# Shaping a minibinder against azurin

A histidine on a short helix, flanked in sequence by glycine and tyrosine, is the landmark of this site on azurin, a bacterial copper protein that carries electrons.

Target sequence: MQYDNNELTAPATCKEITVTLHHTGKLAKEAMGHNWVLVNTPDVAAVANAGMAAGLASNYVAAGDKRVLAATKVVGGGESTSVTFSTAALKKGGSYAYLCTFPGHYALMHGTFKFE

Starting binder, 94 residues: QKRKPISLKYRFKFSKEAKKFDRKDYRESVKLLAKESGKSEKEVRRELKSLDSNKLKESFSLKKIERYKNIFLKNGFSELDFLAFLDYVGEIPV

Predicted complex (target, then binder):
Amino acid sequence: MQYDNNELTAPATCKEITVTLHHTGKLAKEAMGHNWVLVNTPDVAAVANAGMAAGLASNYVAAGDKRVLAATKVVGGGESTSVTFSTAALKKGGSYAYLCTFPGHYALMHGTFKFE
Amino acid sequence: QKRKPISLKYRFKFSKEAKKFDRKDYRESVKLLAKESGKSEKEVRRELKSLDSNKLKESFSLKKIERYKNIFLKNGFSELDFLAFLDYVGEIPV
Repeated sequence: MQYDNNELTAPATCKEITVTLHHTGKLAKEAMGHNWVLVNTPDVAAVANAGMAAGLASNYVAAGDKRVLAATKVVGGGESTSVTFSTAALKKGGSYAYLCTFPGHYALMHGTFKFE
Repeated sequence: QKRKPISLKYRFKFSKEAKKFDRKDYRESVKLLAKESGKSEKEVRRELKSLDSNKLKESFSLKKIERYKNIFLKNGFSELDFLAFLDYVGEIPV
């Protein structure tokens, strides 16, 4: 249970970024759902905890959570999802992380996002 | 405005470095679930196959996942052990 990579890089010249998540497993999203959530690095644990409390109906992201820079919906096995987000709030060389906020998954499903 | 999209593909994979959950672990887990549920191992395996994204249609399957997780916890396993078990179930050919 991991993302394929533990690091992602997007050029700081990009104004929009599209992240596509493919769930290669077989289990339904209720049992083994995955998403991709972008945060400032210090906010990982707080966003994961708030997401767990928010529940699946909210894609494990608390409504109006300003620490969330971008998020996909939760997908189940064989499904794919994408998010397109503006880089206006990102700083070149900033410290960013991505994680799965499905309960318990972020311990194994996280990585570094570099905007360079 | 010119758009420079980056298509970044992320695939969930069972991590071989993080946990070496194997077929022996799967068989022992099925035995535990069968014993604690009062069911045959065949019935437990059938129920686990029903968690496939193409087959799951009812909320009672979620209650069954929660029950199986609680059996693991009651018997000294962690939530991460249960996640490793489910991840393995999702990798077994149908």

All structures and outcomes here are computed predictions, untested by experiment. Each mutant is made from the current lead, the best design so far, and compared with it. Substitutions are always in the binder. The starting design is the first lead, and it has no reliably modelled position on azurin.

## The binder's loops and strand

What happens when Pro93, in a loop at the binder's tail, changes to Ala?

Predicted binding is essentially unchanged. Alanine frees the backbone from proline's ring, but neither version settles on azurin, and the substitution is dropped.

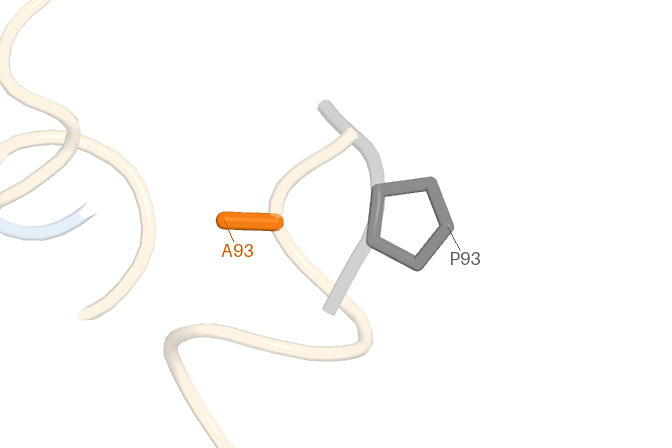
Pro93 to Ala, with the old binder overlaid on the new pose and no azurin residue near enough to draw (close-ups show old side chains gray, new ones orange and target residues blue). The close-ups each come from a single predicted structure, whose polar contacts are dashed; the text counts only contacts that most of the models share.

How does a mutant combining Lys9 to Phe, Arg11 to Leu and Leu62 to Val fare?

No real change in affinity is expected. Hydrophobic groups replace positive charges in the strand and the following loop, and a side chain in helix 3 shrinks. The binder's position remains uncertain, so the starting design stays.

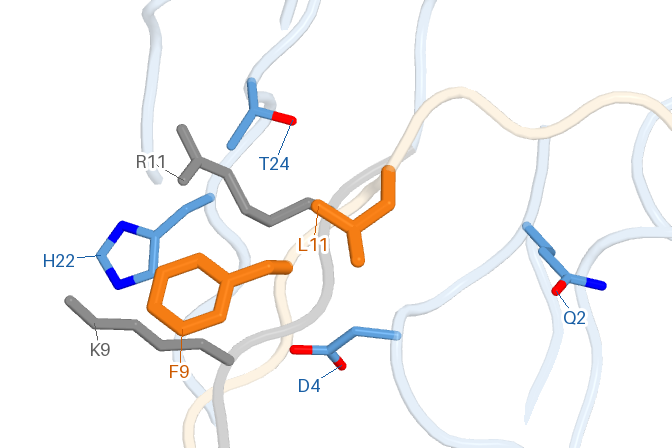
Lys9 to Phe and Arg11 to Leu near azurin's Gln2, Asp4, His22 and Thr24, with the old binder overlaid on the new pose.

What about Asp52 to Phe in helix 2, together with Asp87 to Ala in helix 4?

The pair is predicted to impair binding and is discarded. Both substitutions remove a negative charge, but with no dependable pose before or after, contacts cannot explain the decline.

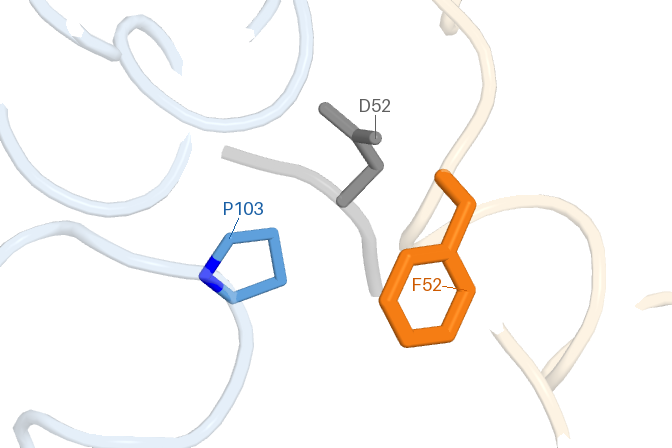
Asp52 to Phe near azurin's Pro103, with the old binder overlaid on the new pose.

What follows from Tyr10 to Thr and Arg11 to Met?

Predicted binding stays about level, and neither is kept. The strand loses an aromatic ring and the loop a charge. Since neither design docks convincingly, this says little about what these positions need in a formed interface.

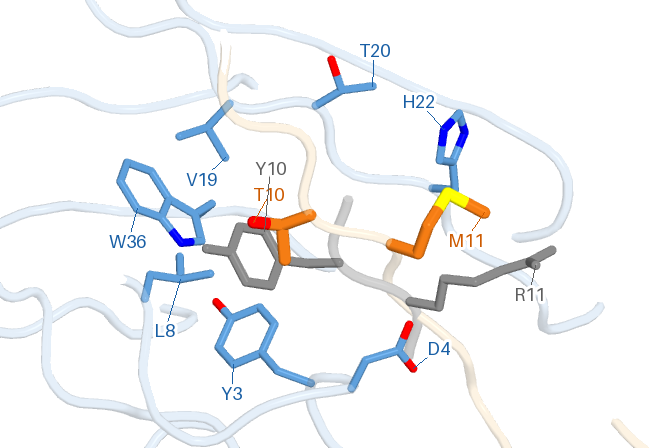
Tyr10 to Thr and Arg11 to Met, with azurin's Tyr3, Asp4, Leu8, Thr20, His22 and Trp36.

Does Leu56 to Ile, in a binder loop, make a difference?

It is predicted to leave binding much as it was. The side chain keeps its size and hydrophobicity while its branch point moves, and there is still no trustworthy pose. Leu56 stays.

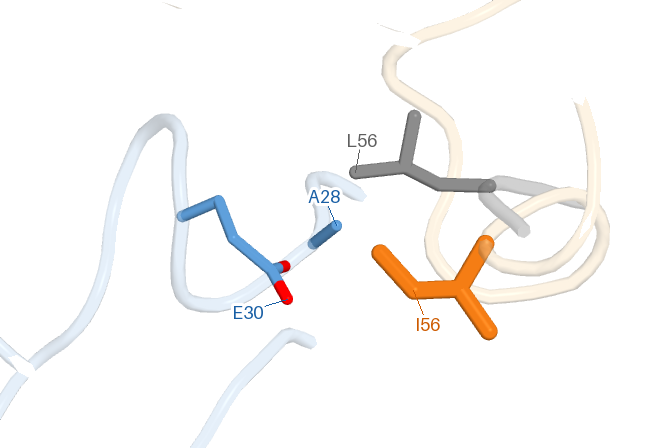
Leu56 to Ile beside azurin's Ala28 and Glu30.

## Helix 4, with the strand and its loop

What does Leu83 to Phe do in helix 4?

This substitution is predicted to improve binding, and the mutant becomes the current lead. The binder now takes a defined position, with Phe83 resting against azurin's Met1, Gly104 and the landmark His105. A flat ring of this size plausibly fits the surface where glycine leaves room beside the histidine and methionine. As the only change, it earns the credit.

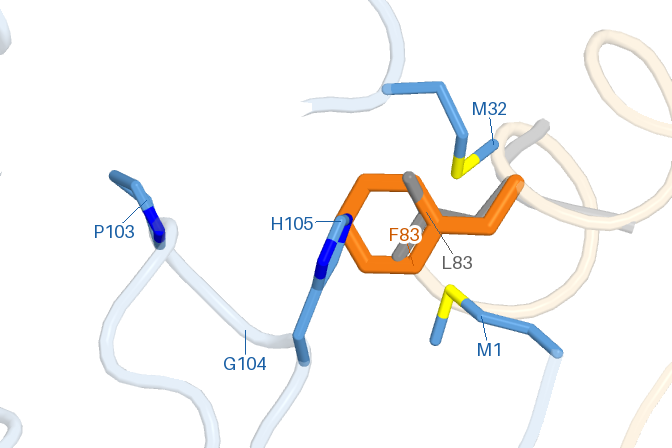
Leu83 to Phe among azurin's Met1, Met32, Pro103, Gly104 and His105.

How do Phe12 to Val and Leu86 to Ala affect the current lead?

Predicted binding is much weaker, and both are rejected. In the lead, loop residue Phe12 only grazes azurin's Met1, while Leu86 in helix 4 presses against Met32. The mutant has no reliable pose. Shrinking these side chains may remove hydrophobic contact or loosen the binder's own packing, and their effects cannot be separated.

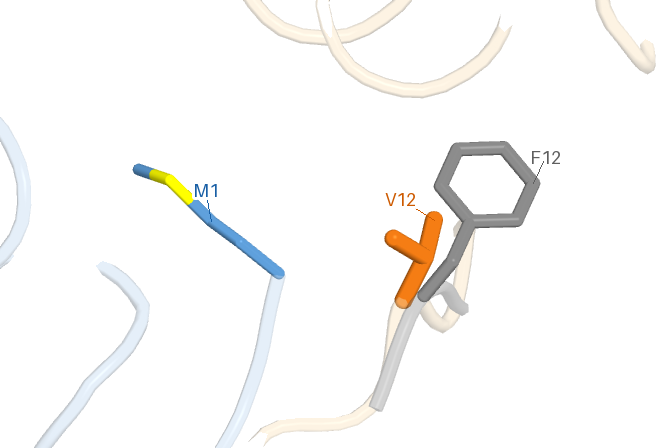
Phe12 to Val beside azurin's Met1.

What is the effect of Lys9 to Phe paired with Asp87 to Glu?

The pair is expected to enhance affinity greatly, and this mutant takes over as the current lead. Phe9 keeps the backbone hydrogen bonding to azurin's Asp4 and the packing against Asp4 and His22, but loses contact with Thr24. Glu87 keeps the hydrogen bond to the backbone of Met1 and now also packs against that residue, perhaps thanks to its extra methylene.

Elsewhere, binder Lys4 gains contact with azurin's Cys14, while binder Ser7 loses a hydrogen bond to His22 and binder Ser53 loses contact with Ala28. Neither substitution is tested alone, so the gain belongs to the pair.

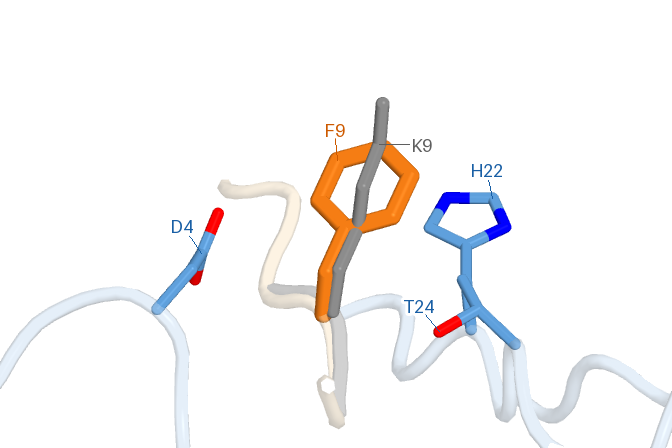
Lys9 to Phe beside azurin's Asp4, His22 and Thr24.

## The strand, the Ser53 loop and the helices

How does the binder respond to Ser7 to Thr with Ser53 to Pro?

Predicted binding falls sharply, so the current lead stands. Ser7 only brushes azurin's Thr20 and His22. Ser53 pairs its backbone with Lys26, hydrogen-bonds to the backbones of Lys26 and Gly77, and packs against Gly77. Proline has neither a hydroxyl nor a backbone NH, which makes it the likelier reason that the mutant no longer docks reliably.

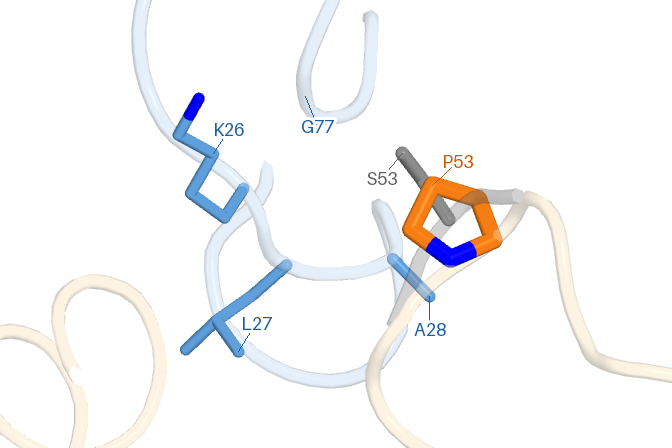
Ser53 to Pro beside azurin's Lys26, Leu27, Ala28 and Gly77.

What comes of Tyr10 to Phe alongside Glu17 to Ala?

A large reduction in affinity is expected, and the mutant is set aside. Tyr10 lies against azurin's Met1, His23, His34 and Met109, with backbone hydrogen bonds to His22 and Thr24. Loop residue Glu17 touches Leu108. Phenylalanine removes only the hydroxyl, yet the mutant has no settled pose. That hydroxyl has no evident hydrogen-bond partner on azurin, so the contacts do not fully explain the result, and Ala17 may contribute.

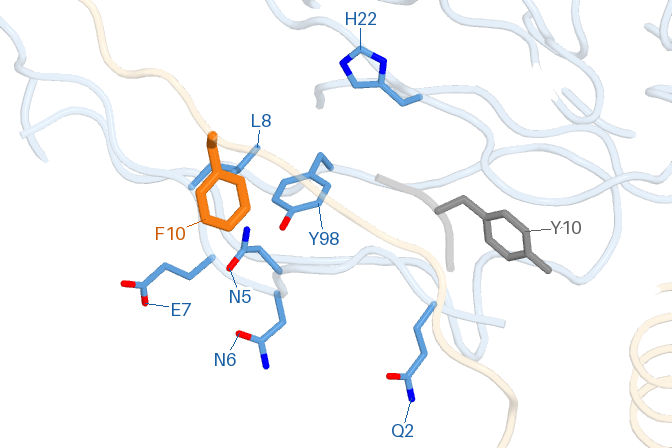
Tyr10 to Phe, with the mutant overlaid on the earlier design's pose, near azurin's Gln2, Asn5, Asn6, Glu7, Leu8, His22 and Tyr98.

And Phe60 to Tyr combined with Phe83 to Trp?

These are predicted to impair binding severely and are not kept. Phe60 in helix 3 had leaned on azurin's Glu30, and Phe83 on Met1, Gly104 and His105. Afterward, the binder's placement is uncertain. Tryptophan may overfill a spot that phenylalanine suits better than leucine, although the new hydroxyl at position 60 could also be responsible.

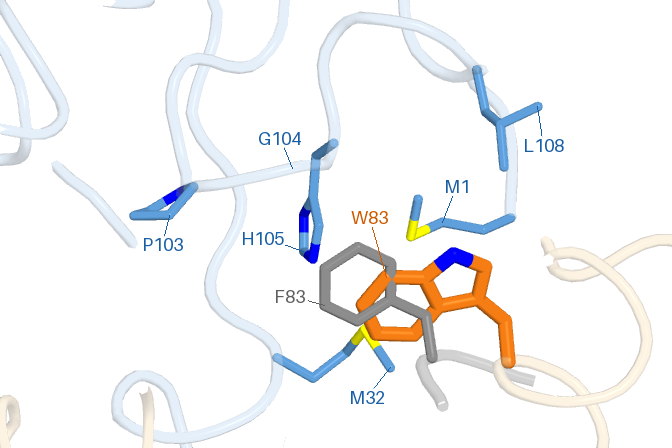
Phe83 to Trp among azurin's Met1, Met32, Pro103, Gly104, His105 and Leu108.

Where do Leu8 to Met and Ser53 to Tyr take the design?

Predicted binding is far weaker, and the lead is unchanged. Binder Leu8 nestles among azurin's Tyr3, Leu8, Trp36 and Tyr98 while its backbone pairs with Thr20 and His22. The mutant loses this well-defined arrangement. Flexible methionine may fill the hydrophobic patch less snugly, and tyrosine may be too bulky to take over serine's hydrogen bonds to Lys26 and Gly77.

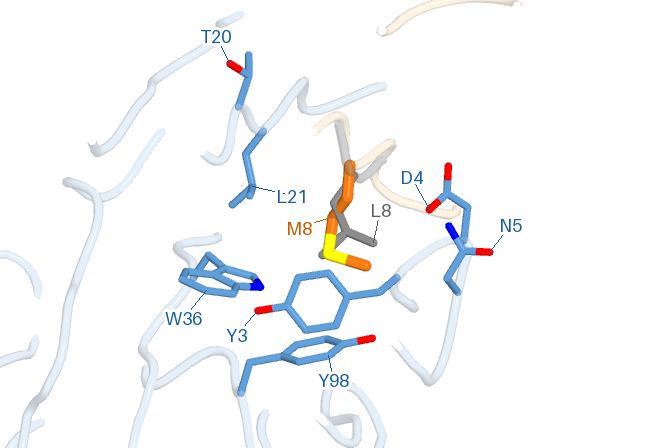
Leu8 to Met among azurin's Tyr3, Asp4, Asn5, Thr20, Leu21, Trp36 and Tyr98.

## Along the strand and its flanking loops

What results from Arg3 to Tyr, Pro5 to Gln and Tyr10 to Asn?

Together they are expected to reduce affinity substantially, and all are dropped. Tyr3 still touches azurin's Glu16 but cannot form arginine's salt bridge. Gln5, like proline, hardly reaches Thr18. Asn10 keeps the backbone bonds and adds hydrogen bonds to His34 and the backbone of Gln2, but gives up packing against Met1 and His23.

Binder Phe83 also picks up Met32, and binder Lys4 loses Cys14. The new polar contacts may be poor compensation for tyrosine's broad surface, though no single substitution can be blamed.

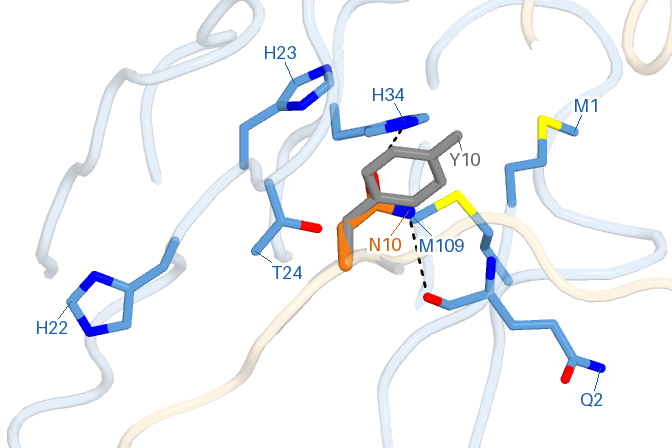
Tyr10 to Asn among azurin's Met1, Gln2, His22, His23, Thr24, His34 and Met109.

How do Lys2 to Ser and Ser53 to Ala turn out?

Predicted binding drops steeply, so neither is carried forward. Ser2 extends its backbone pairing from azurin's Lys15 to Glu16, and binder Glu87 gains contact with Met32. Ala53 keeps its backbone pairing with Lys26 and still touches Gly77, but loses the hydrogen bonds serine's side chain made to their backbones. A need for a small hydroxyl-bearing residue would fit the proline, tyrosine and alanine results, although each came with another substitution.

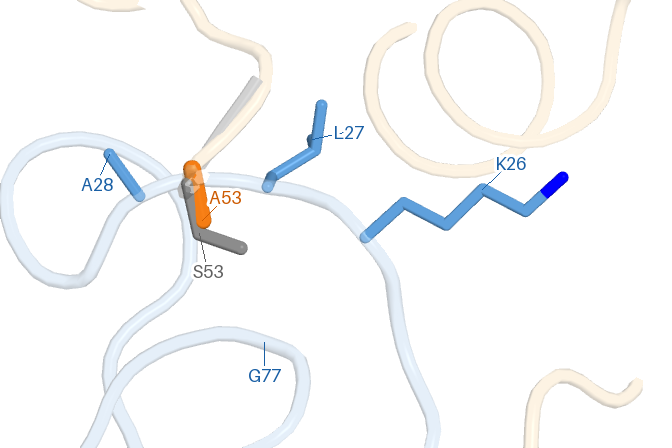
Ser53 to Ala beside azurin's Lys26, Leu27, Ala28 and Gly77.

What do Ser7 to Thr, Phe9 to Arg and Phe14 to Tyr do together?

The combination is predicted to improve binding, making this mutant the current lead. Arg9 preserves the backbone bonds to azurin's Asp4 and the packing against Asp4 and His22, and regains Thr24. Its long, positive side chain may suit the acidic Asp4. Thr7 only skims Thr20 and His22, as serine did, and position 14 makes no lasting contact either way.

Credit cannot be divided among the three. Still, position 9 evidently needs no aromatic ring, and the acceptance of Thr7 strengthens the earlier suspicion of Pro53.

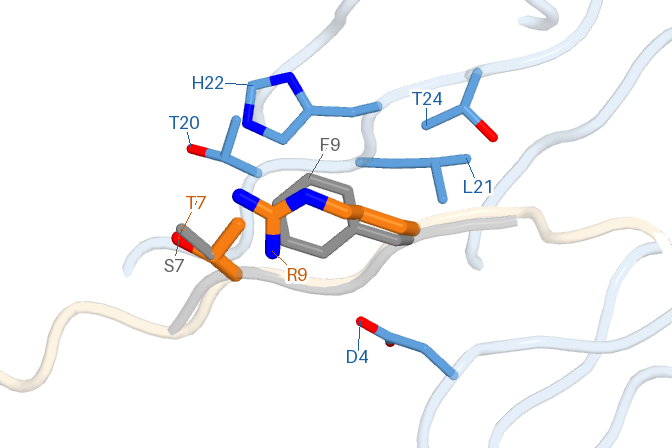
Phe9 to Arg and Ser7 to Thr beside azurin's Asp4, Thr20, Leu21, His22 and Thr24.

What changes with Arg3 to Lys?

Expected affinity is about the same, and Arg3 is retained. Lysine keeps the positive charge and touches azurin's Glu16 without forming the salt bridge. That bridge therefore seems dispensable, at least while the charge remains.

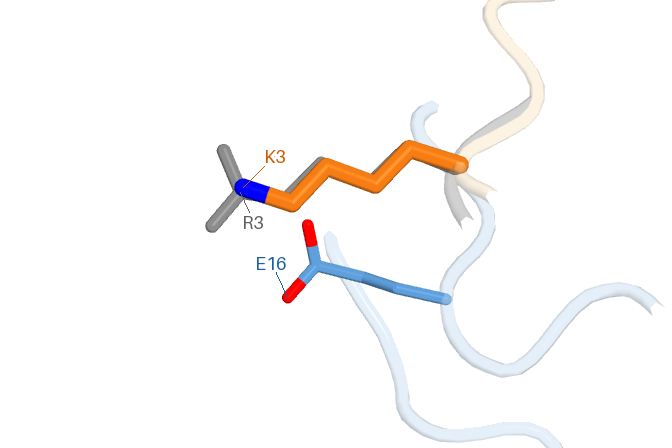
Arg3 to Lys beside azurin's Glu16.

## What azurin asks of a binder

The best design overall differs from the start by Ser7 to Thr, Lys9 to Arg, Phe14 to Tyr, Leu83 to Phe and Asp87 to Glu. Its predicted binding is far stronger, and its interface is modelled with confidence.

Final binder: QKRKPITLRYRFKYSKEAKKFDRKDYRESVKLLAKESGKSEKEVRRELKSLDSNKLKESFSLKKIERYKNIFLKNGFSELDFFAFLEYVGEIPV

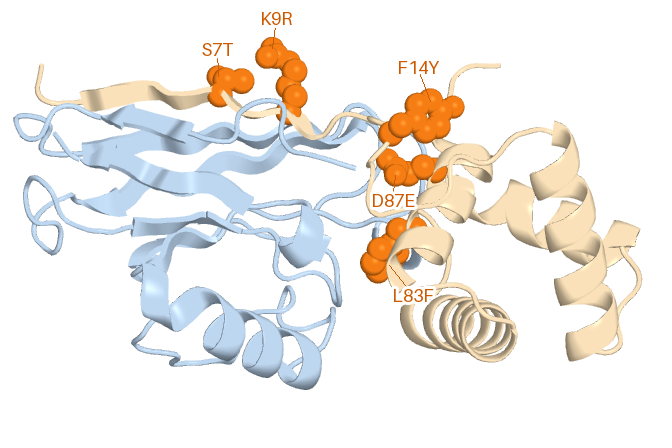
The whole final complex, with azurin pale blue, the binder pale orange and side chains that differ from the start as orange spheres.

The predictions favor an extended binder segment, from Lys2 to Lys13, that pairs its backbone with azurin's Lys15 to Thr24 stretch and with Met1, Gln2 and Asp4. Along it, branched hydrophobic Ile6 and Leu8 cover azurin's Leu8, Ile17, Val19 and Trp36, and the ring of Tyr10 lies against Met1, His23, His34 and Met109. Positive side chains at binder positions 3, 9 and 11 sit by the acidic Glu16 and Asp4.

In helix 4, the predictions favor phenylalanine at 83 against azurin's Gly104 and His105, leucine at 86 against Met32, and glutamate at 87 reaching Met1. Binder Leu51, Leu62 and Ile65 add hydrophobic contact around azurin's Glu30 and Ala31. Serine appears preferred at 53, although it is not among the final model's main contacts.

The modelled losses argue against replacing Leu8, Tyr10 or Ser53, enlarging Phe83, or trimming Phe12 and Leu86. Each of these warnings comes from a combined mutant, so they are less certain than the predicted benefit of Phe83.